# Reshaping a nanobody against a Bacillaceae nucleotidyltransferase

The surface this nanobody covers on its target, a nucleotidyltransferase from Bacillaceae, combines a loop near the N-terminus with two helical stretches and a short adjoining loop. The helices mix acidic side chains with aromatic and aliphatic ones.

Target sequence: MKNNSVQQPNLASSDRNDILAYLKHIIKDELKENACNVYLFGSWARNEEKRTSDIDIAIDSKNILSEKCWVEISERIEESYLPYRVDIINLSNTSEAIKEKVMKEGILWKD

Starting nanobody: QVQLQESGGGLVQPGGSLRLSCAASGRIFNIISMSWFRQAPGKEREFVAVADVYLDYTFYADSVQGRFTVSRDDAKNTVYLQMNSLKPEDTAVYYCAIRIRLGRGSYEDYWGQGTQVTVSS

Co-folded model of the target and the binder:
């Protein structure tokens, strides 16, 4: 694939806190009317991220979020200039290993 | 259609300042973001700054953080780039871009023609 078309913004050189703050703003805005907890976890939560590391987000909602809601969050992220892949999981429908990981290292973004 | 026109480029000494403007005209609906890119001779076009219109949030490339400021005048559909403490490596053609939402997860980018910024003693 040629890399000569108009280049998407490269935010990889931006401060990690600015990247995370922007992502946090997107997610909180989309979920502002929902009663849910949102956590950052994984390598970015541990300050161990590498250039290729996905940003891992867990959502724990008391009310079932609609399929449209999950799609809209993904669309908002795709429309942004974030150059990182963002993995968003439903904490209610994940393995116990992942739940434990979020409990141990998760950083609360929204409550 | 959307058309973008940049202005404000020129020749400036190192340490100097310039203010770029980008005026958007045409059918301007559903703007996601307004941004600045630059292209130095022999290099690919690179990101400089973006203003997310919906969240009123800005991001900058690391190389310009603290020296450049993006701002908007929504009444005029205009985005600005204030460039302070300019360095020779900032020499480039600067392009304005606007990202317009077409639908869910779908967008289109419109680009200006560019304005030359030269930083030289």
């Amino acid at each position: 694939m040629k890399n000569n078309s108009v280049q998407q913004p490269n935010l990889a050189s931006s401060d990690r806190n600015d990247i995370l703050a922007y992502l946090k703003h997107i997610i909180k805005d989309e979920l502002k009317e929902n009663a849910c907890n949102v956590y950052l976890f994984g390598s970015w939560a541990r300050n161990e991220e590498k250039r290729t590391s996905d940003i891992d987000i867990a959502i724990d909602s008391k009310n079932i979020l609609s399929e449209k809601c999950w799609v809209e969050i993904s669309e908002r992220i795709e429309e942004s200039y974030l150059p990182y892949r963002v993995d968003i999981i439903n904490l209610s429908n994940t393995s116990e290993a992942i739940k434990e990981k979020v409990m141990k290292e998760g950083i609360l973004w929204k409550d | 259609q959307v058309q973008l026109q940049e202005s404000g480029g020129g020749l400036v000494q190192p340490g100097g300042s310039l203010r770029l403007s980008c005026a958007a005209s045409g059918r301007i609906f559903n703007i996601i973001s307004m941004s600045w890119f630059r292209q130095a001779p022999g290099k690919e076009r690179e990101f400089v700054a973006v203003a997310d219109v919906y969240l009123d949030y800005t991001f900058y490339a690391d190389s310009v953080q603290g020296r450049f400021t993006v701002s908007r005048d929504d009444a005029k559909n205009t985005v600005y780039l204030q460039m302070n403490s300019l360095k020779p490596e900032d020499t480039a053609v600067y392009y304005c871009a606007i990202r317009i939402r077409l639908g869910r997860g779908s967008y289109e980018d419109y680009w200006g023609q560019g304005t030359q910024v030269t930083v030289s003693s």

Every structure and every effect on binding described here comes from computation, not experiment. Numbering runs sequentially along each chain and follows no antibody scheme. Each trial makes a replacement in the parent sequence, the best design up to that point.

## Trial 1: L55K

Binder Leu55, in CDR2, has no assignable contacts, because the starting nanobody cannot be placed reliably on the target. Carrying L55K, the binder is predicted to bind far better than the parent sequence, and the lysine is kept. Lys55 makes no consistent contact in this model, so contacts do not explain the gain. Removing an exposed hydrophobic side chain may contribute.

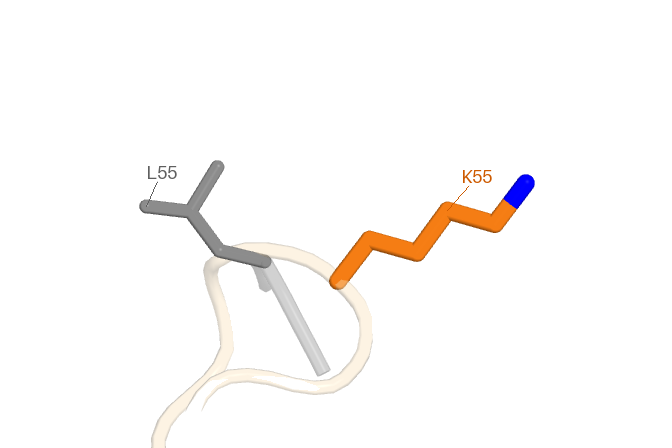
L55K, with the old binder laid onto the new pose, the old side chain gray and the new one orange; target residues, blue in close-ups, are too distant to be drawn. The close-ups each come from a single predicted structure, whose polar contacts are dashed; the description keeps to bonds found in a majority of the models.

## Trial 2: S33L

Binder Ser33, in CDR1, hydrogen-bonds to target Tyr81. For S33L, predicted binding is higher, and the leucine is carried forward. Leu33 gives up the hydrogen bond and rests against target Ser80 and Tyr81. Covering this loop with a larger nonpolar side chain seems worth more than the polar contact.

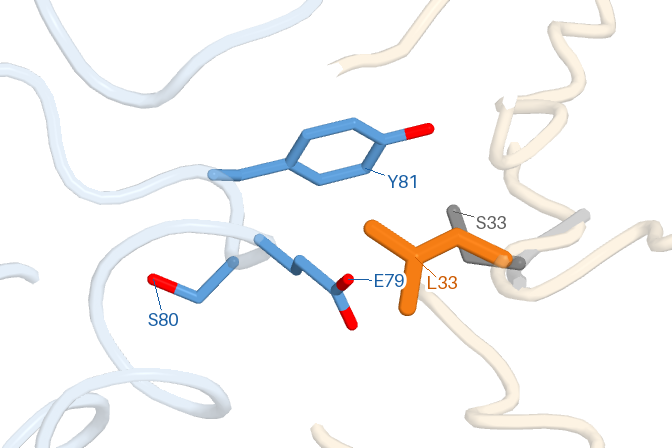
S33L, with target Glu79, Ser80 and Tyr81.

## Trial 3: K55R

In the current parent sequence, binder Lys55 forms a salt bridge with target Glu30 and lies against the like-charged target Arg76. Bearing K55R, the binder is expected to bind with essentially unchanged strength, so lysine stays. Arg55 remains against Arg76 but lacks the salt bridge, while binder Arg45 gains a backbone hydrogen bond to target Gln7. The bridge may be worth little.

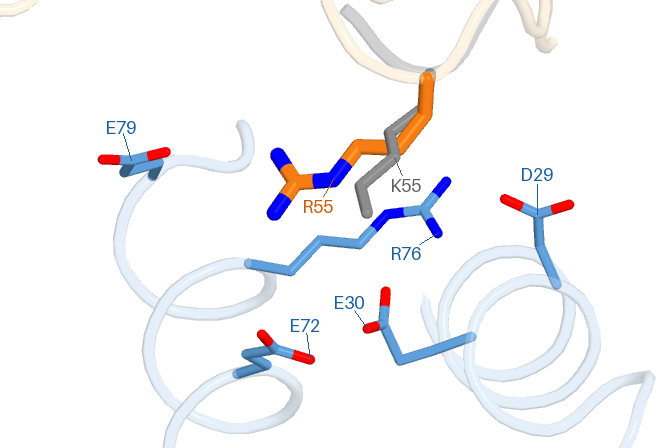
K55R, with target Asp29, Glu30, Glu72, Arg76 and Glu79.

## Trial 4: A97D

Binder Ala97, at the base of CDR3, sits against target Pro9. Relative to the parent sequence, A97D gives a poorer predicted binder and is dropped. Asp97 still meets Pro9 and adds a hydrogen bond to target Tyr81. Binder Tyr107 reaches target Glu79, but binder Leu33 loses target Ser80. A larger, charged group in this snug spot probably costs more than the hydrogen bond repays.

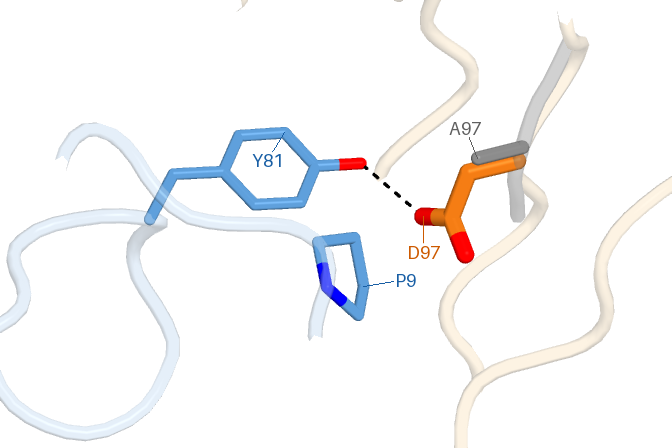
A97D, with target Pro9 and Tyr81.

## Trial 5: A97F

The same binder alanine, lying against target Pro9, now becomes an aromatic residue. With A97F, the binder is predicted to bind far worse, and alanine is retained. The complex no longer settles into a trustworthy pose, so no contacts can be read. Taken with the aspartate, this suggests there is little room beyond a methyl group.

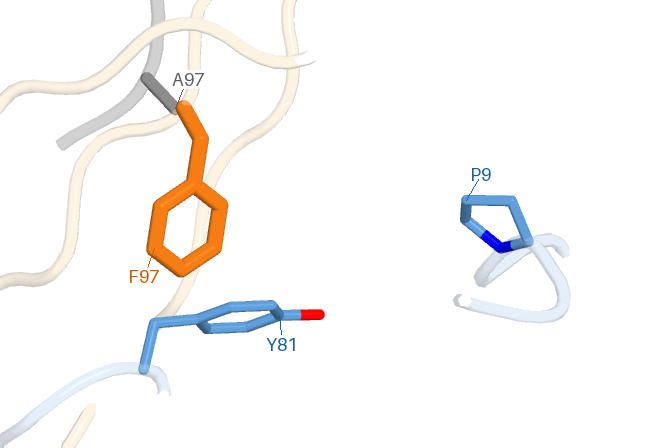
A97F, with target Pro9 and Tyr81.

## Trial 6: F59S

Binder Phe59, in CDR2, lies across Ala21, Tyr22 and His25 on a target helix. For F59S, computed binding is much lower, and the replacement is discarded. Ser59 only grazes Tyr22 and His25, and binder Glu44 loses its hydrogen bond to target Ser13. Binder Trp111 picks up target Gln8, while binder Asp62 approaches the like-charged target Asp15. The likeliest cause is the loss of a broad nonpolar face against the helix.

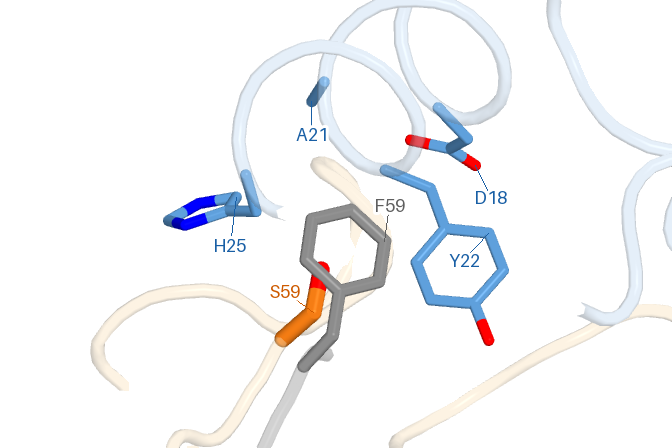
F59S, with target Asp18, Ala21, Tyr22 and His25.

## Trial 7: L33F

Binder Leu33 covers target Ser80 and Tyr81. Bearing L33F, the binder has about the same predicted affinity, and leucine stays. Phe33 keeps those contacts and extends to target Glu79. Elsewhere, binder Phe59 trades target His25 for Asp18, binder Tyr107 meets Glu79, and the hydrogen bond to target Ser13 passes from binder Glu44 to a backbone interaction involving binder Arg45. The ring apparently fits, with gains and losses cancelling.

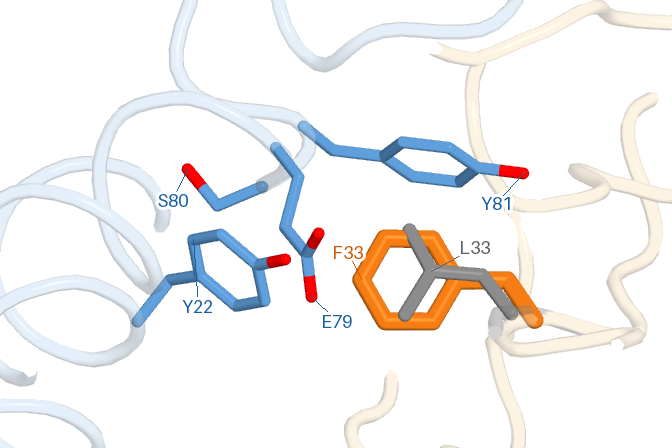
L33F, with target Tyr22, Glu79, Ser80 and Tyr81.

## Trial 8: G105V

Binder Gly105, in CDR3, just brushes target Glu78. Relative to the parent sequence, G105V makes an equivalent binder in the prediction and is not adopted. Val105 finds no lasting partner on the target. The position probably lies at the rim, where a branched side chain has nothing to bury.

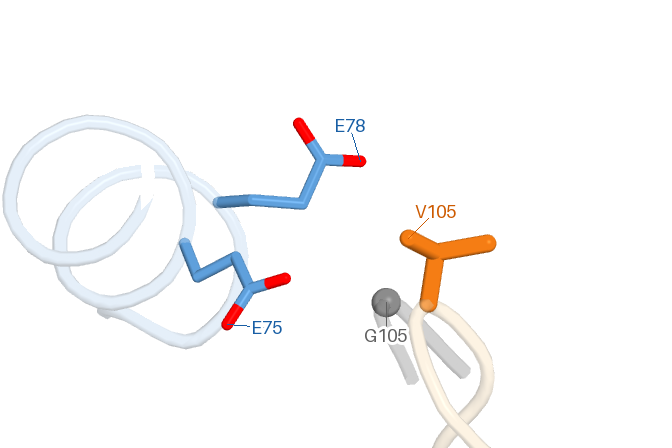
G105V, with target Glu75 and Glu78.

## Trial 9: L33A

Here binder Leu33, in contact with target Ser80 and Tyr81, is cut back to a methyl group. Carrying L33A, the binder is expected to bind far worse, so leucine remains. Ala33 touches only Tyr81 and the pose shifts, separating binder Glu44 from target Ser13 and binder Lys55 from target Arg76. Since serine and alanine both trail leucine while phenylalanine matches it, bulk here appears to help seat the nanobody.

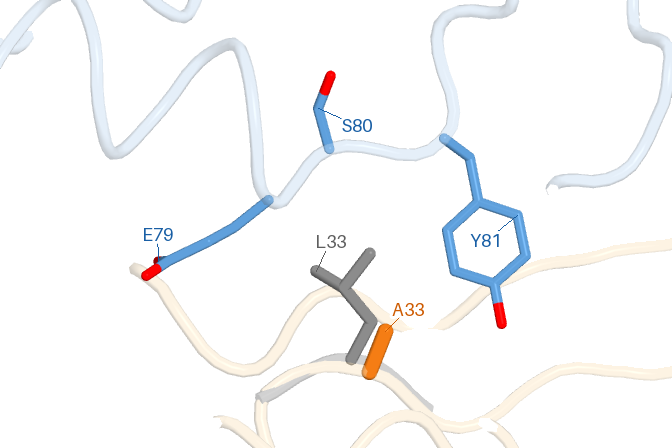
L33A, with target Glu79, Ser80 and Tyr81.

## Trial 10: G103Y

Binder Gly103, in CDR3, has no persistent contact with the target. For G103Y, modelled binding holds steady, and glycine is kept. Tyr103 does not engage the target either. Even a large ring presumably adds nothing when the loop holds it away from the surface.

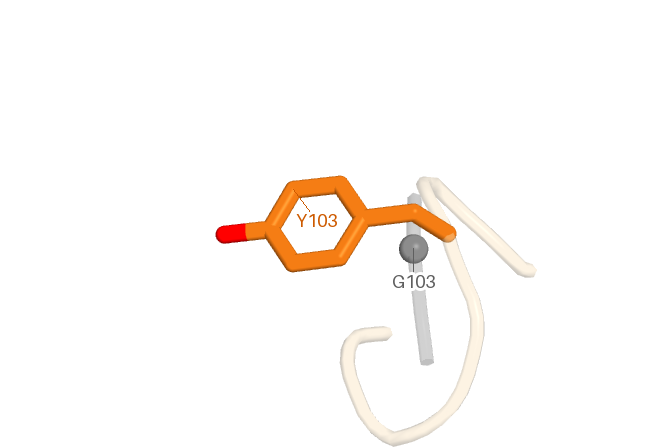
G103Y, with no target residue close enough to be drawn.

## Trial 11: F59W

Binder Phe59 presents its ring to target Ala21, Tyr22 and His25. Bearing F59W, the binder is predicted to bind less strongly, and phenylalanine stays. Trp59 touches the same residues, but binder Asp62 loses its backbone hydrogen bond to target Asp18. The larger indole may nudge the neighboring segment off the helix. Phenylalanine seems the best size of those tried, with tryptophan less costly than serine.

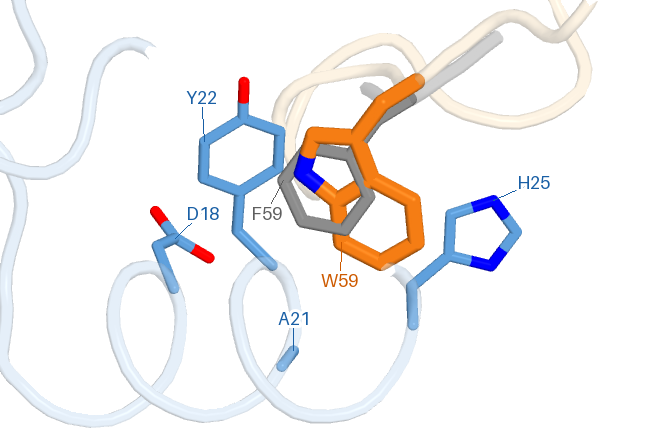
F59W, with target Asp18, Ala21, Tyr22 and His25.

## Trial 12: G105S

Binder Gly105, in glancing contact with target Glu78, now receives a small polar side chain. Relative to the parent sequence, G105S leaves predicted binding about level and is not taken forward. Ser105 only skims target Glu78 and Glu79. As with valine, the side chain seems too peripheral to matter.

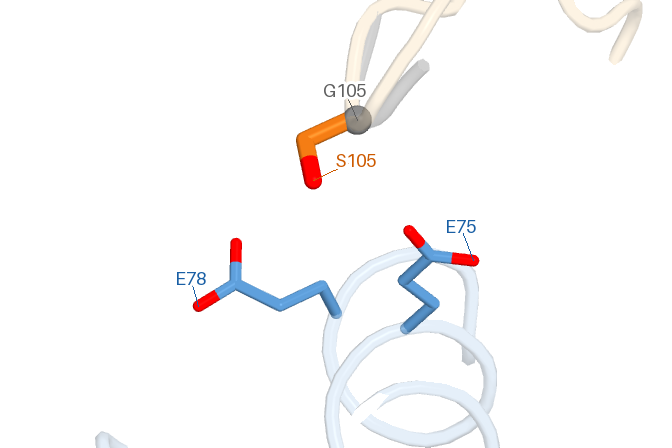
G105S, with target Glu75 and Glu78.

## Trial 13: Y57F

Binder Tyr57, in CDR2, leans on target His25. Carrying Y57F, the binder is predicted to bind better, and this becomes the parent sequence. Phe57 keeps His25 and also contacts target Tyr22, Ile26, Asp29 and Arg76, spanning both helical stretches. Without a hydroxyl that needs water or a hydrogen-bond partner, the ring can probably settle deeper between them.

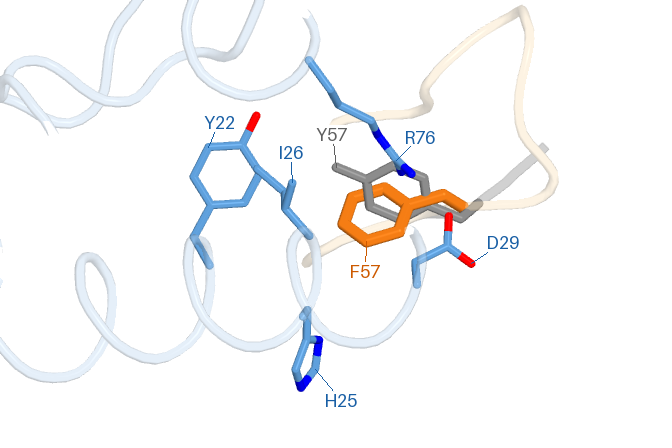
Y57F, with target Tyr22, His25, Ile26, Asp29 and Arg76.

## Trial 14: R101V

Binder Arg101, in CDR3, forms a salt bridge with target Glu79. For R101V, computed binding is essentially unchanged, and arginine stays. Val101 cannot form the bridge and makes only marginal contact with Glu79. The ion pair may be exposed enough that water serves both charges nearly as well.

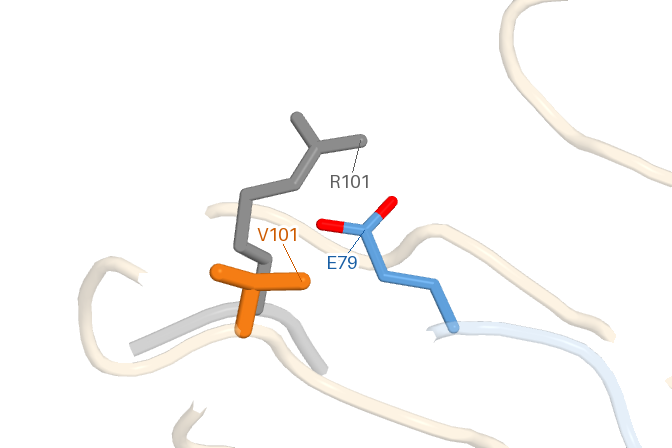
R101V, with target Glu79.

## Trial 15: D109Q

Binder Asp109, late in CDR3, rests against target Pro9. Bearing D109Q, the binder is expected to bind much less strongly, and the replacement is rejected. Gln109 leaves Pro9 and only grazes target Tyr81. The losses spread: binder Leu33, Phe37 and Glu44 part from target Ser80, Asn10 and Ser13, respectively. Aspartate may help hold CDR3 in a shape that fits both target loops, although this trial cannot separate length from charge.

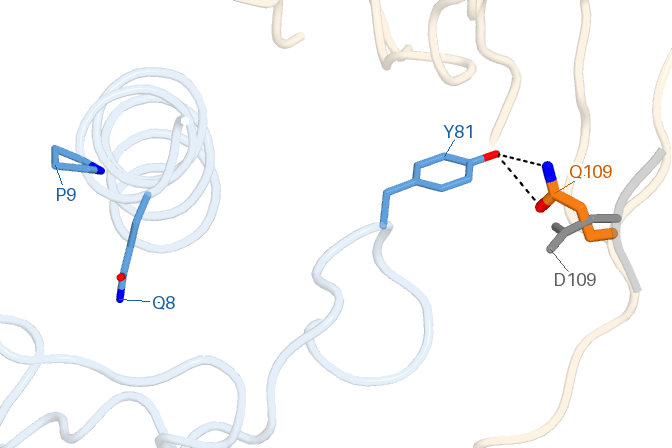
D109Q, with target Gln8, Pro9 and Tyr81.

## Trial 16: K55P

Binder Lys55 pairs with target Glu30 and lies alongside target Arg76, close to its positive charge. Relative to the parent sequence, K55P yields a comparable predicted binder, and lysine is retained. Pro55 has no regular target contact. Binder Asp52 loses its salt bridge with Arg76, while binder Tyr54 moves against that arginine and binder Thr58 gains a backbone hydrogen bond to target His25. The loop appears to compensate, so the earlier gain may owe more to losing leucine than to adding charge.

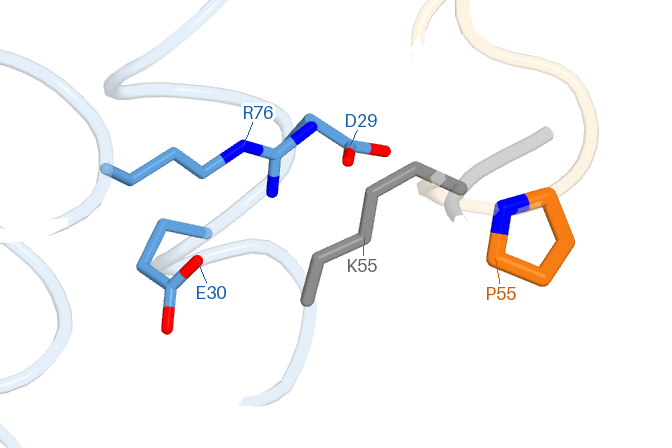
K55P, with target Asp29, Glu30 and Arg76.

## Trial 17: I32V

Binder Ile32, in CDR1, lies against target Glu79. Carrying I32V, the binder is predicted to bind like the parent sequence, which stays as it is. Val32 preserves the contact, suggesting that the extra carbon of isoleucine contributes little.

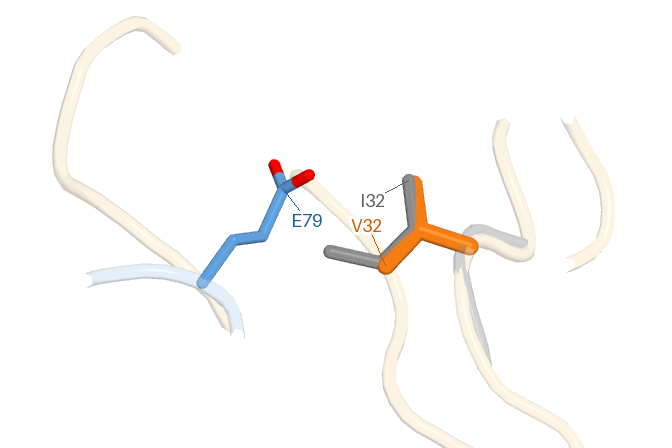
I32V, with target Glu79.

## Trial 18: S35G

Binder Ser35, in CDR1, both touches and hydrogen-bonds to target Tyr81. For S35G, modelled binding is about the same, and serine stays. Gly35 has only faint contact with Tyr81, while binder Arg99 gains a hydrogen bond to the backbone of target Pro9. That bond may offset the loss, or the serine may simply contribute little.

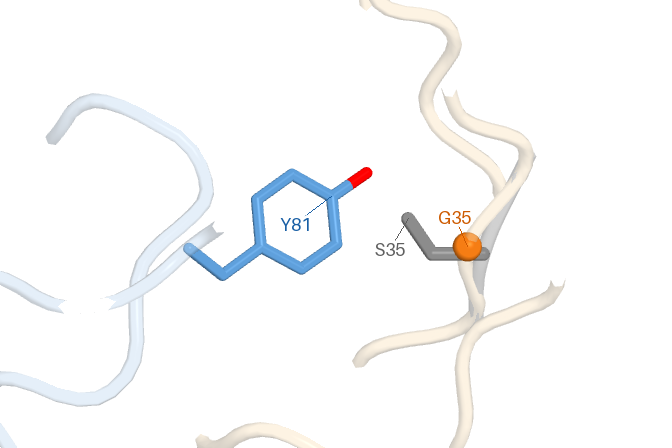
S35G, with target Tyr81.

## The best design

The best design carries L55K, S33L and Y57F. It has a confidently modelled interface and is predicted to bind far better than the starting nanobody.

Final nanobody: QVQLQESGGGLVQPGGSLRLSCAASGRIFNIILMSWFRQAPGKEREFVAVADVYKDFTFYADSVQGRFTVSRDDAKNTVYLQMNSLKPEDTAVYYCAIRIRLGRGSYEDYWGQGTQVTVSS

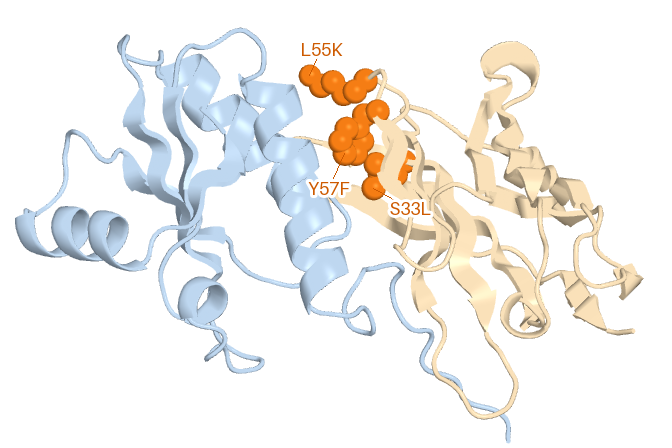
The whole final complex, with the target pale blue, the binder pale orange and the side chains that differ from the start as orange spheres.

## What this target wants from a binder

On the helical face, the predictions favor plain aromatic rings. Binder Phe59 covers target Ala21, Tyr22 and His25, while Phe57 reaches toward target Ile26 and Arg76. Tyrosine at 57 and serine or tryptophan at 59 are best avoided.

Around target Ser80 and Tyr81, they favor a substantial hydrophobic residue at binder position 33, leucine or phenylalanine, over serine or alanine. Binder Phe37, Phe47, Val50 and Arg99 also surround Tyr81 in the model, although they were not varied.

Against target Pro9, where binder Trp111 also lies, the predictions favor a small Ala97 and a retained Asp109. Added bulk or charge at 97 and glutamine at 109 are disfavored.

Binder position 55 fares better with lysine than leucine, and accepts arginine or proline. Positions 32, 35, 101, 103 and 105 tolerate the replacements tried. Although this surface is rich in acids, the salt bridges to target Glu30 and Glu79 each appear dispensable, and the predictions chiefly favor well-sized nonpolar side chains against the helices and the Tyr81 loop.